The target is an RNA-binding S4 domain-containing protein with this sequence: MTANEGSVRVDSWIWSVRLTKTRSQAATAVRGGHVKVNGERVKAAHALRVGDEVRLRHGGRERIVIVKRLIRKRVGAPVAVECYADHSPPPPPPVEVPVVARRERGAGRPTKRERRELDRLRGGR

The starting design is a 65-residue helical minibinder: LAEMADAVLDEVDRLGVSERAGNRVMDRLYVLLERLERTDSPRAKMRAFMDFRDDAVRIVREYLQ

The two are predicted to dock like this:
Amino acid sequence: MTANEGSVRVDSWIWSVRLTKTRSQAATAVRGGHVKVNGERVKAAHALRVGDEVRLRHGGRERIVIVKRLIRKRVGAPVAVECYADHSPPPPPPVEVPVVARRERGAGRPTKRERRELDRLRGGR
Amino acid sequence: LAEMADAVLDEVDRLGVSERAGNRVMDRLYVLLERLERTDSPRAKMRAFMDFRDDAVRIVREYLQ
Repeated sequence: MTANEGSVRVDSWIWSVRLTKTRSQAATAVRGGHVKVNGERVKAAHALRVGDEVRLRHGGRERIVIVKRLIRKRVGAPVAVECYADHSPPPPPPVEVPVVARRERGAGRPTKRERRELDRLRGGR
Repeated sequence: LAEMADAVLDEVDRLGVSERAGNRVMDRLYVLLERLERTDSPRAKMRAFMDFRDDAVRIVREYLQ
């Protein structure tokens, strides 16, 4: 009996909506603990449902998406982006790297730096 | 070899097998990936892939007429 009526395996879904290029990349991410659903690490056969939050660390990015449509076959990019709501953080800009001297953890928010942060991180974008 | 495994998986998808059969093939993929991590020998890696391919063929035949 199929167990996935109204649901789709997480490894199949992340490939289907193009969050990875290949099925093996999706499987590797799940094996490596780089996929969480609703905040919890999941196994490959975990059944997604509409409304689930999927977090994926892959390709140097973290993707955070809310499932809108359950699909089992890989679709083109325009259709794929309609299958989820994208809450992902933006890709890291180059200038974020050197925060070593961020002494003030609690008050270390970069308030004064953004006044000129465009100039220092301006090389960033 | 992961690219070769993906080609097998693409063909399984194209054949339109049942969801159950497709899931069984994916489960065999995880076995392959684990064996590839534990093996340094190209020959042993190829054997692991061929085992995966043979499993995929067997599973598909059970579900296709």

The site is rich in arginine. Target Arg9, Arg23, Arg31 and Arg72 form salt bridges with binder Asp27, Asp13, Glu37 and Glu19, respectively. The binder's second helix lays Met26, Leu29, Tyr30 and Leu33 across a surface that includes target Asp11, Ser24 and Ala27, while its first helix meets target Thr22, Arg23 and Ser24.

Nothing here is measured: all structures and effects on binding are computed. Each variant carries substitutions in the binder and is built on the best design so far.

## Variant 1: positions 13 and 34

In silico, histidine in place of Asp13 and aspartate in place of Glu34 should lower affinity for the target. Binder Asp13 pairs with target Arg23, whereas the largely neutral histidine rests against target Trp15. Binder Asp34 gains a salt bridge to target Arg31, apparently too little to repay the one lost. The starting design stays.

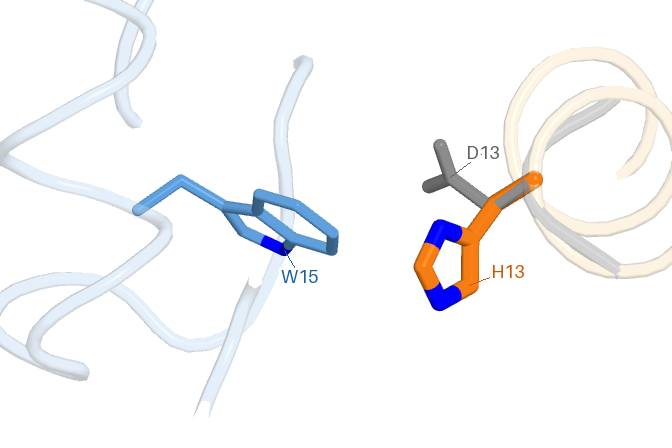
Histidine (orange) in place of binder Asp13 (gray), with target Trp15 (blue). In every panel, a dashed line is a polar contact in that particular model; only those that persist from model to model count as bonds in the text.

## Variant 2: positions 2, 19, 25 and 34

With leucine in place of Ala2, glutamine in place of Glu19, threonine in place of Val25 and aspartate in place of Glu34, the binder is predicted to hold the target far more loosely than the starting design does. No reliable complex emerges, so the new contacts are unknown. Glutamine cannot keep binder Glu19's salt bridge to target Arg72, which is one possible cause.

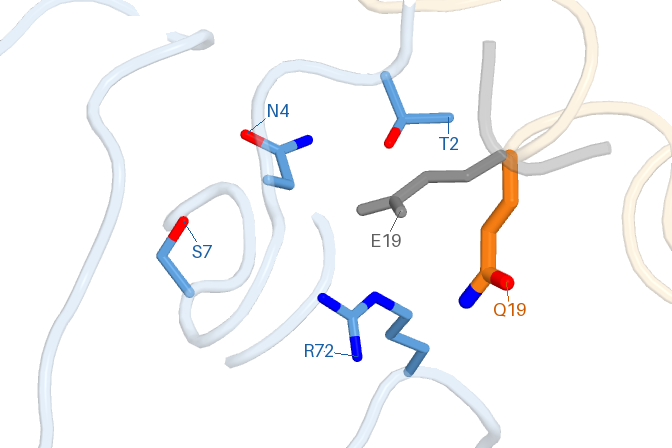
Glutamine in place of binder Glu19, with target Asn4, Ser7 and Arg72.

## Variant 3: positions 2, 9, 32 and 44

In the variant with leucine in place of Ala2, phenylalanine in place of both Leu9 and Leu32, and glutamate in place of Ala44, predicted recognition of the target is improved over the starting design. Binder Phe9 lies against target Arg23 as the leucine did, and its flat ring may suit arginine better. Binder Leu29 trades contact with target Ala27 for Arg23.

Position 2 still only grazes target Ser24, and positions 32 and 44 make no lasting contact. No single substitution can take the credit, and all four are carried forward.

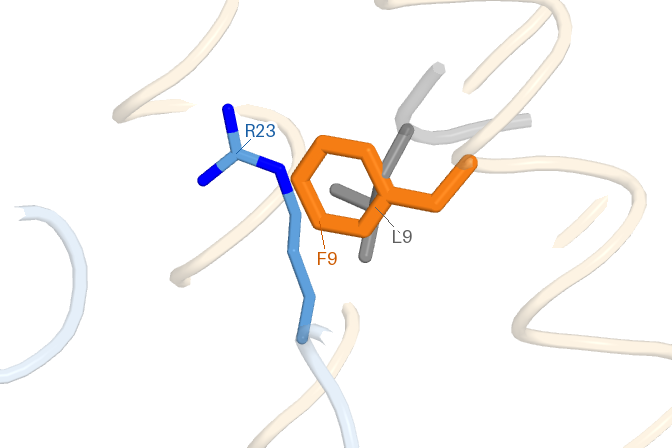
Phenylalanine in place of binder Leu9, with target Arg23.

## Variant 4: positions 9 and 29

Glutamine in place of both Phe9 and Leu29 gives much weaker predicted binding than the best design so far. Both original side chains touch target Arg23, and binder Leu29 also meets target Ser24. The variant finds no dependable position on the target, suggesting that polar amides are poor replacements for this hydrophobic pair.

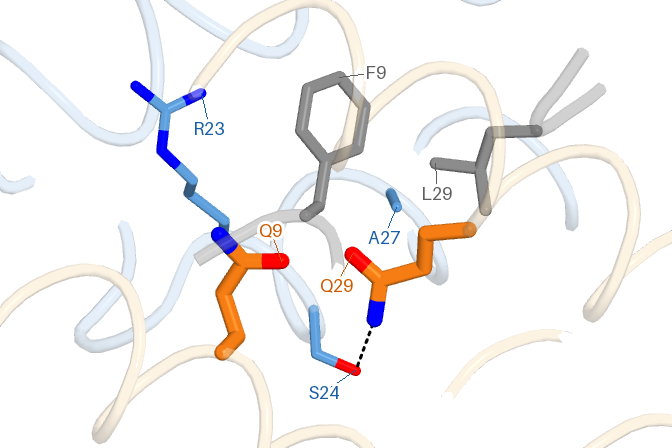
Glutamine in place of binder Leu29 and Phe9, with target Arg23, Ser24 and Ala27.

## Variant 5: positions 22 and 63

In silico, threonine in place of Gly22 and aspartate in place of Tyr63 should raise affinity for the target. The contacts explain little: neither old residue steadily touches the target, and the only addition is a light brush of binder Thr22 against target Arg23. Replacing glycine may steady the second helix, and extra negative charge may suit the basic site. Both substitutions join the best design so far.

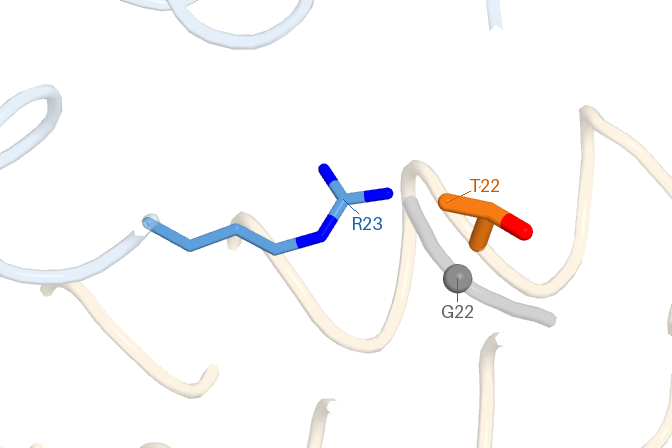
Threonine in place of binder Gly22, with target Arg23.

## Variant 6: positions 9 and 27

With glutamine in place of Phe9 and tryptophan in place of Asp27, the binder is expected to grip far more loosely than the best design so far. Its placement becomes uncertain. It gives up both the ring against target Arg23 and the acid paired with target Arg9, and either loss could be responsible.

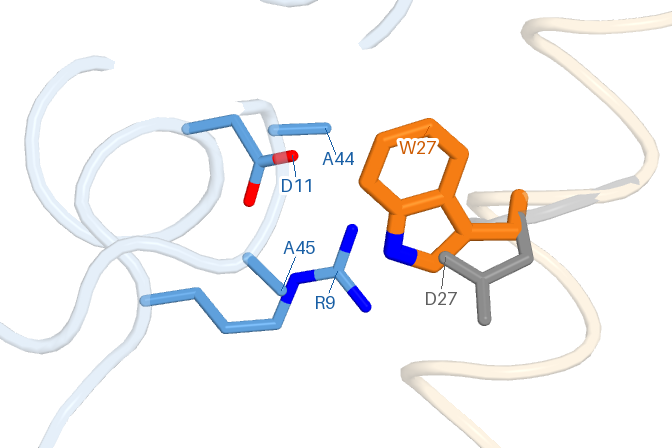
Tryptophan in place of binder Asp27, with target Arg9, Asp11 and Ala44.

## Variant 7: positions 19, 32, 33 and 34

With glutamine in place of Glu19, leucine in place of Phe32, isoleucine in place of Leu33 and aspartate in place of Glu34, modelled recognition is far poorer than in the best design so far. There is no trustworthy complex to inspect. The charge facing target Arg72 is again removed, and isoleucine, branched near the backbone, may fit target Ala27 and Arg31 less well than leucine.

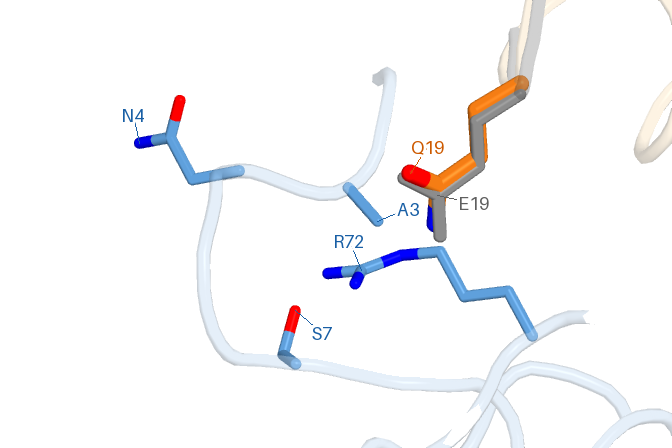
Glutamine in place of binder Glu19, with target Ala3, Asn4, Ser7 and Arg72.

## Variant 8: positions 6 and 20

Glutamine in place of both Asp6 and Arg20, set against the best design so far, is computed to bind much more weakly. Binder Asp6 hydrogen-bonds to target Thr22 and to the side chain and backbone of target Ser24. Glutamine keeps the Ser24 bonds but exchanges the Thr22 bond for one to the backbone of target Arg23, while binder Leu29 loses touch with that arginine.

A short, charged acceptor seems to suit this spot. However, losing binder Arg20 may also matter, although it has no regular target partner.

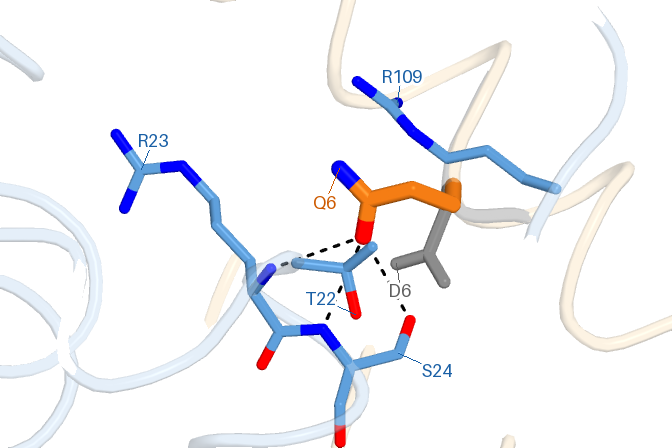
Glutamine in place of binder Asp6, with target Thr22, Arg23 and Ser24.

## Variant 9: positions 2, 13, 27 and 33

In silico, arginine in place of Leu2, glutamate in place of Asp13, serine in place of Asp27 and tyrosine in place of Leu33 should sharply lower affinity. No clear binding mode appears. Serine cannot form the salt bridge to target Arg9, tyrosine may crowd target Ala27 and Arg31, and the longer glutamate may pair less well with target Arg23.

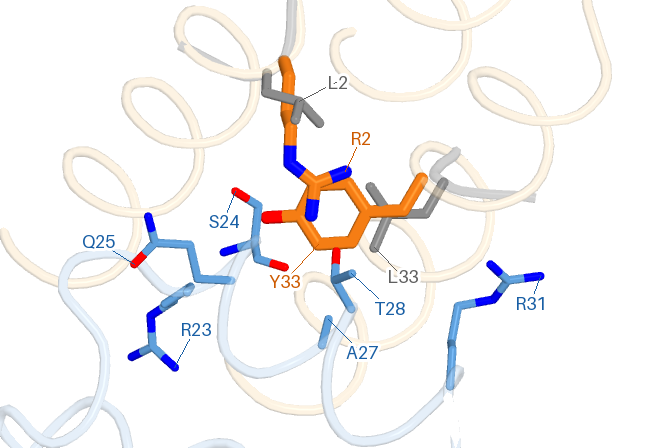
Tyrosine in place of binder Leu33 and arginine in place of binder Leu2, with target Ser24, Ala27 and Arg31.

## Variant 10: positions 13 and 37

With tryptophan in place of Asp13 and aspartate in place of Glu37, the predicted hold is far looser than that of the best design so far. Binder Asp37 preserves the salt bridge to target Arg31. The tryptophan only skims target Trp15, Lys73 and Arg74, and target Arg23 loses both its salt bridge and its contact with binder Leu29. As in variant 1, breaking that bridge is a plausible cause.

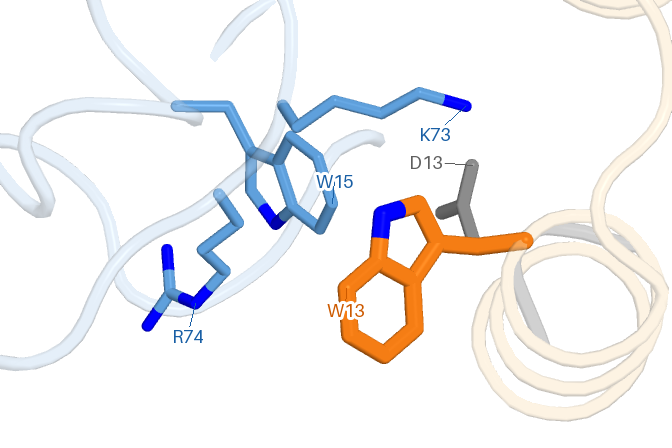
Tryptophan in place of binder Asp13, with target Trp15, Lys73 and Arg74.

## Variant 11: positions 6, 13, 26 and 27

In the variant with arginine in place of both Asp6 and Met26, glutamate in place of Asp13 and tyrosine in place of Asp27, predicted recognition is far poorer. In the best design so far, binder Met26 nestles against target Arg9, Asp11 and Ala27. Adding two positive charges and removing two negative ones probably repels the target's arginines, though no convincing complex is available to show it.

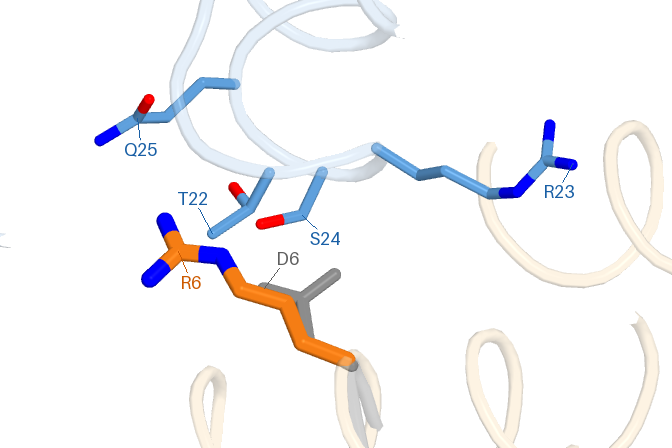
Arginine in place of binder Asp6, with target Thr22, Arg23 and Ser24.

## Variant 12: positions 28 and 33

Glutamate in place of Arg28 and methionine in place of Leu33 give predicted binding roughly equivalent to the best design so far. Methionine keeps leucine's contacts with target Ala27 and Arg31 and adds Thr28, so a flexible hydrophobic chain appears acceptable here. Position 28 has no lasting target contact in either form. Neither substitution is kept.

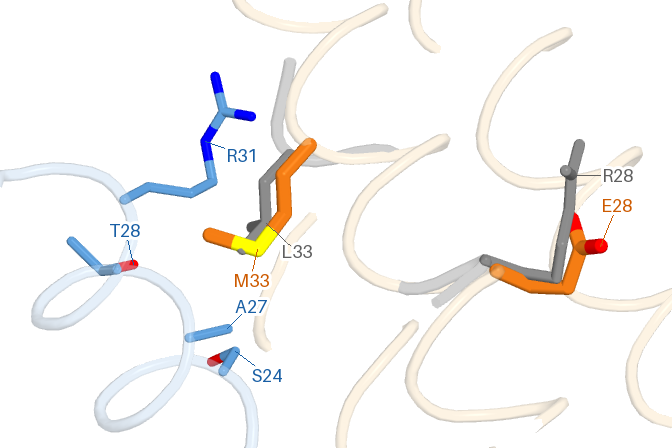
Methionine in place of binder Leu33 and glutamate in place of binder Arg28, with target Ala27, Thr28 and Arg31.

## Variant 13: positions 6, 23, 26 and 27

In silico, lysine in place of both Asp6 and Asp27, aspartate in place of Asn23 and glutamine in place of Met26 should greatly lower affinity. Binder Asn23, Met26 and Asp27 all engage target Arg9, so this variant rewrites that arginine's surroundings and reverses its partner's charge. Repulsion is a reasonable guess, but the bound arrangement is unresolved.

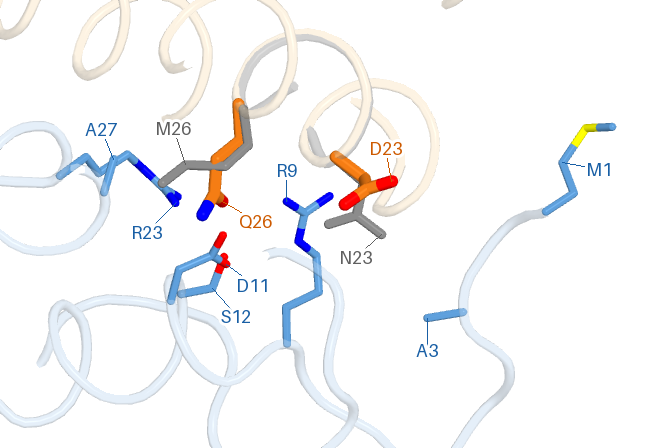
Glutamine in place of binder Met26 and aspartate in place of binder Asn23, with target Arg9, Asp11 and Ala27.

## Variant 14: positions 2 and 37

With glutamate in place of Leu2 and isoleucine in place of Glu37, the modelled binder holds on far more loosely than the best design so far. It cannot be placed reliably. Binder Leu2 hardly reaches target Ser24, so removing the acid that pairs with target Arg31 seems the likelier cause.

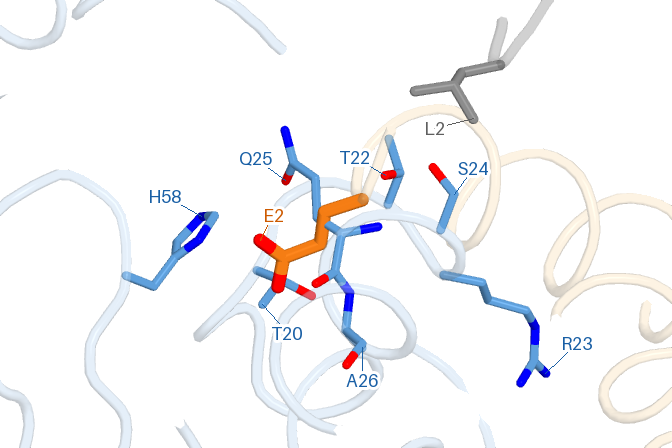
Glutamate in place of binder Leu2, with target Thr22, Ser24 and Gln25.

## Variant 15: positions 2, 27, 30 and 33

With phenylalanine in place of both Leu2 and Leu33, and glutamate in place of both Asp27 and Tyr30, computed recognition is much poorer than in the best design so far. Binder Tyr30 hydrogen-bonds to target Asp11 and covers target Ala27, Arg31 and Ala44. Glutamate would remove that ring and bring two acids together. This may help explain why no well-defined complex forms, though the other substitutions could contribute.

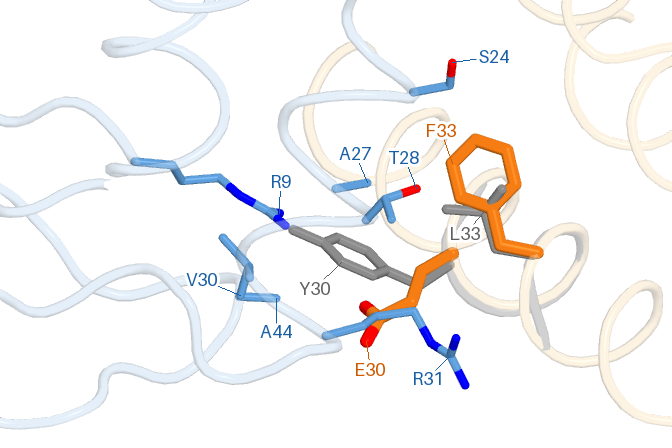
Glutamate in place of binder Tyr30 and phenylalanine in place of binder Leu33, with target Ala27, Arg31 and Ala44.

## Variant 16: positions 19 and 26

Leucine in place of Glu19 and serine in place of Met26 make predicted binding weaker than in the best design so far. The binder shifts on the target. Its Leu19 touches target Gly6, Ser7, Val8 and Arg72 without the former salt bridge, and its Ser26 replaces methionine's packing with hydrogen bonds to target Ser12 and Arg23.

Binder Phe9 now reaches target Trp15, and binder Asn23 bonds to the backbone of target Ser7. Meanwhile, binder Asp13 loses its bridge to target Arg23, and binder Leu33 leaves target Ala27. The new contacts apparently fail to compensate.

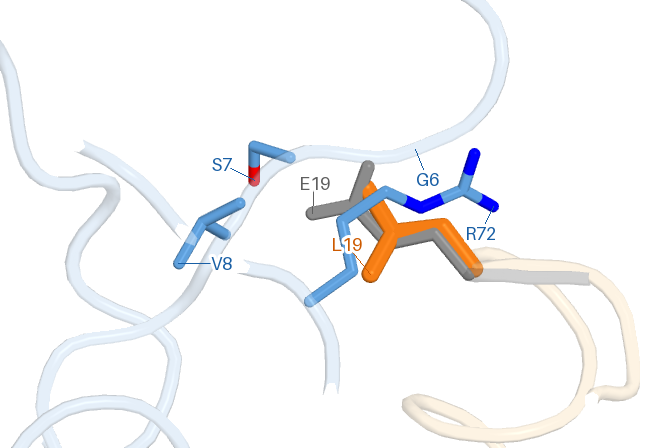
Leucine in place of binder Glu19, with target Gly6, Ser7, Val8 and Arg72.

## The resulting design

The best design overall is variant 5: LLEMADAVFDEVDRLGVSERATNRVMDRLYVFLERLERTDSPREKMRAFMDFRDDAVRIVREDLQ

It carries Leu2, Phe9, Phe32 and Glu44 from variant 3, plus Thr22 and Asp63. Its interface is modelled with confidence, and it is predicted to bind far better than the starting design.

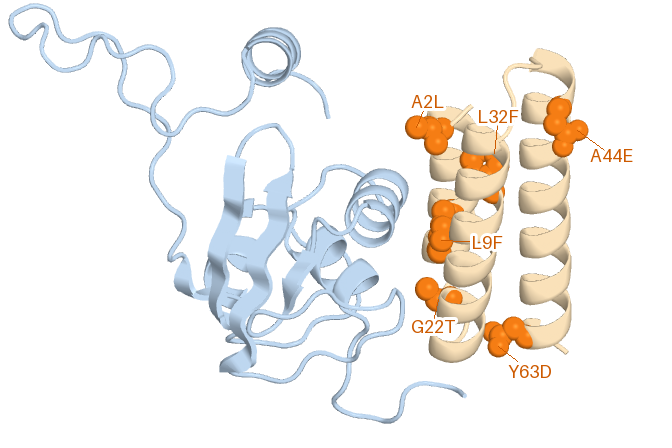
The final complex, with the target pale blue, the binder pale orange and side chains that differ from the start as orange spheres.

## What this target wants

The predictions favor acids facing the target's arginines: binder Asp13 for Arg23, Glu19 for Arg72, Asp27 for Arg9 and Glu37 for Arg31. They also favor binder Asp6 as a short hydrogen-bond acceptor for target Thr22 and Ser24, and retain binder Asn23 beside target Arg9.

Between these polar anchors, the preferred surface is largely hydrophobic. Binder Phe9 and Leu29 cover target Arg23, while binder Met26, Tyr30 and either leucine or methionine at position 33 surround target Ala27, with the tyrosine also bonding to target Asp11.

Every variant combines substitutions, so these individual preferences are inferences. Together they favor keeping the polar anchors while exploring hydrophobic packing and positions outside the main contacts. They argue against placing positive charge at the site, making the hydrophobic residues polar, or trading a salt bridge for bulk.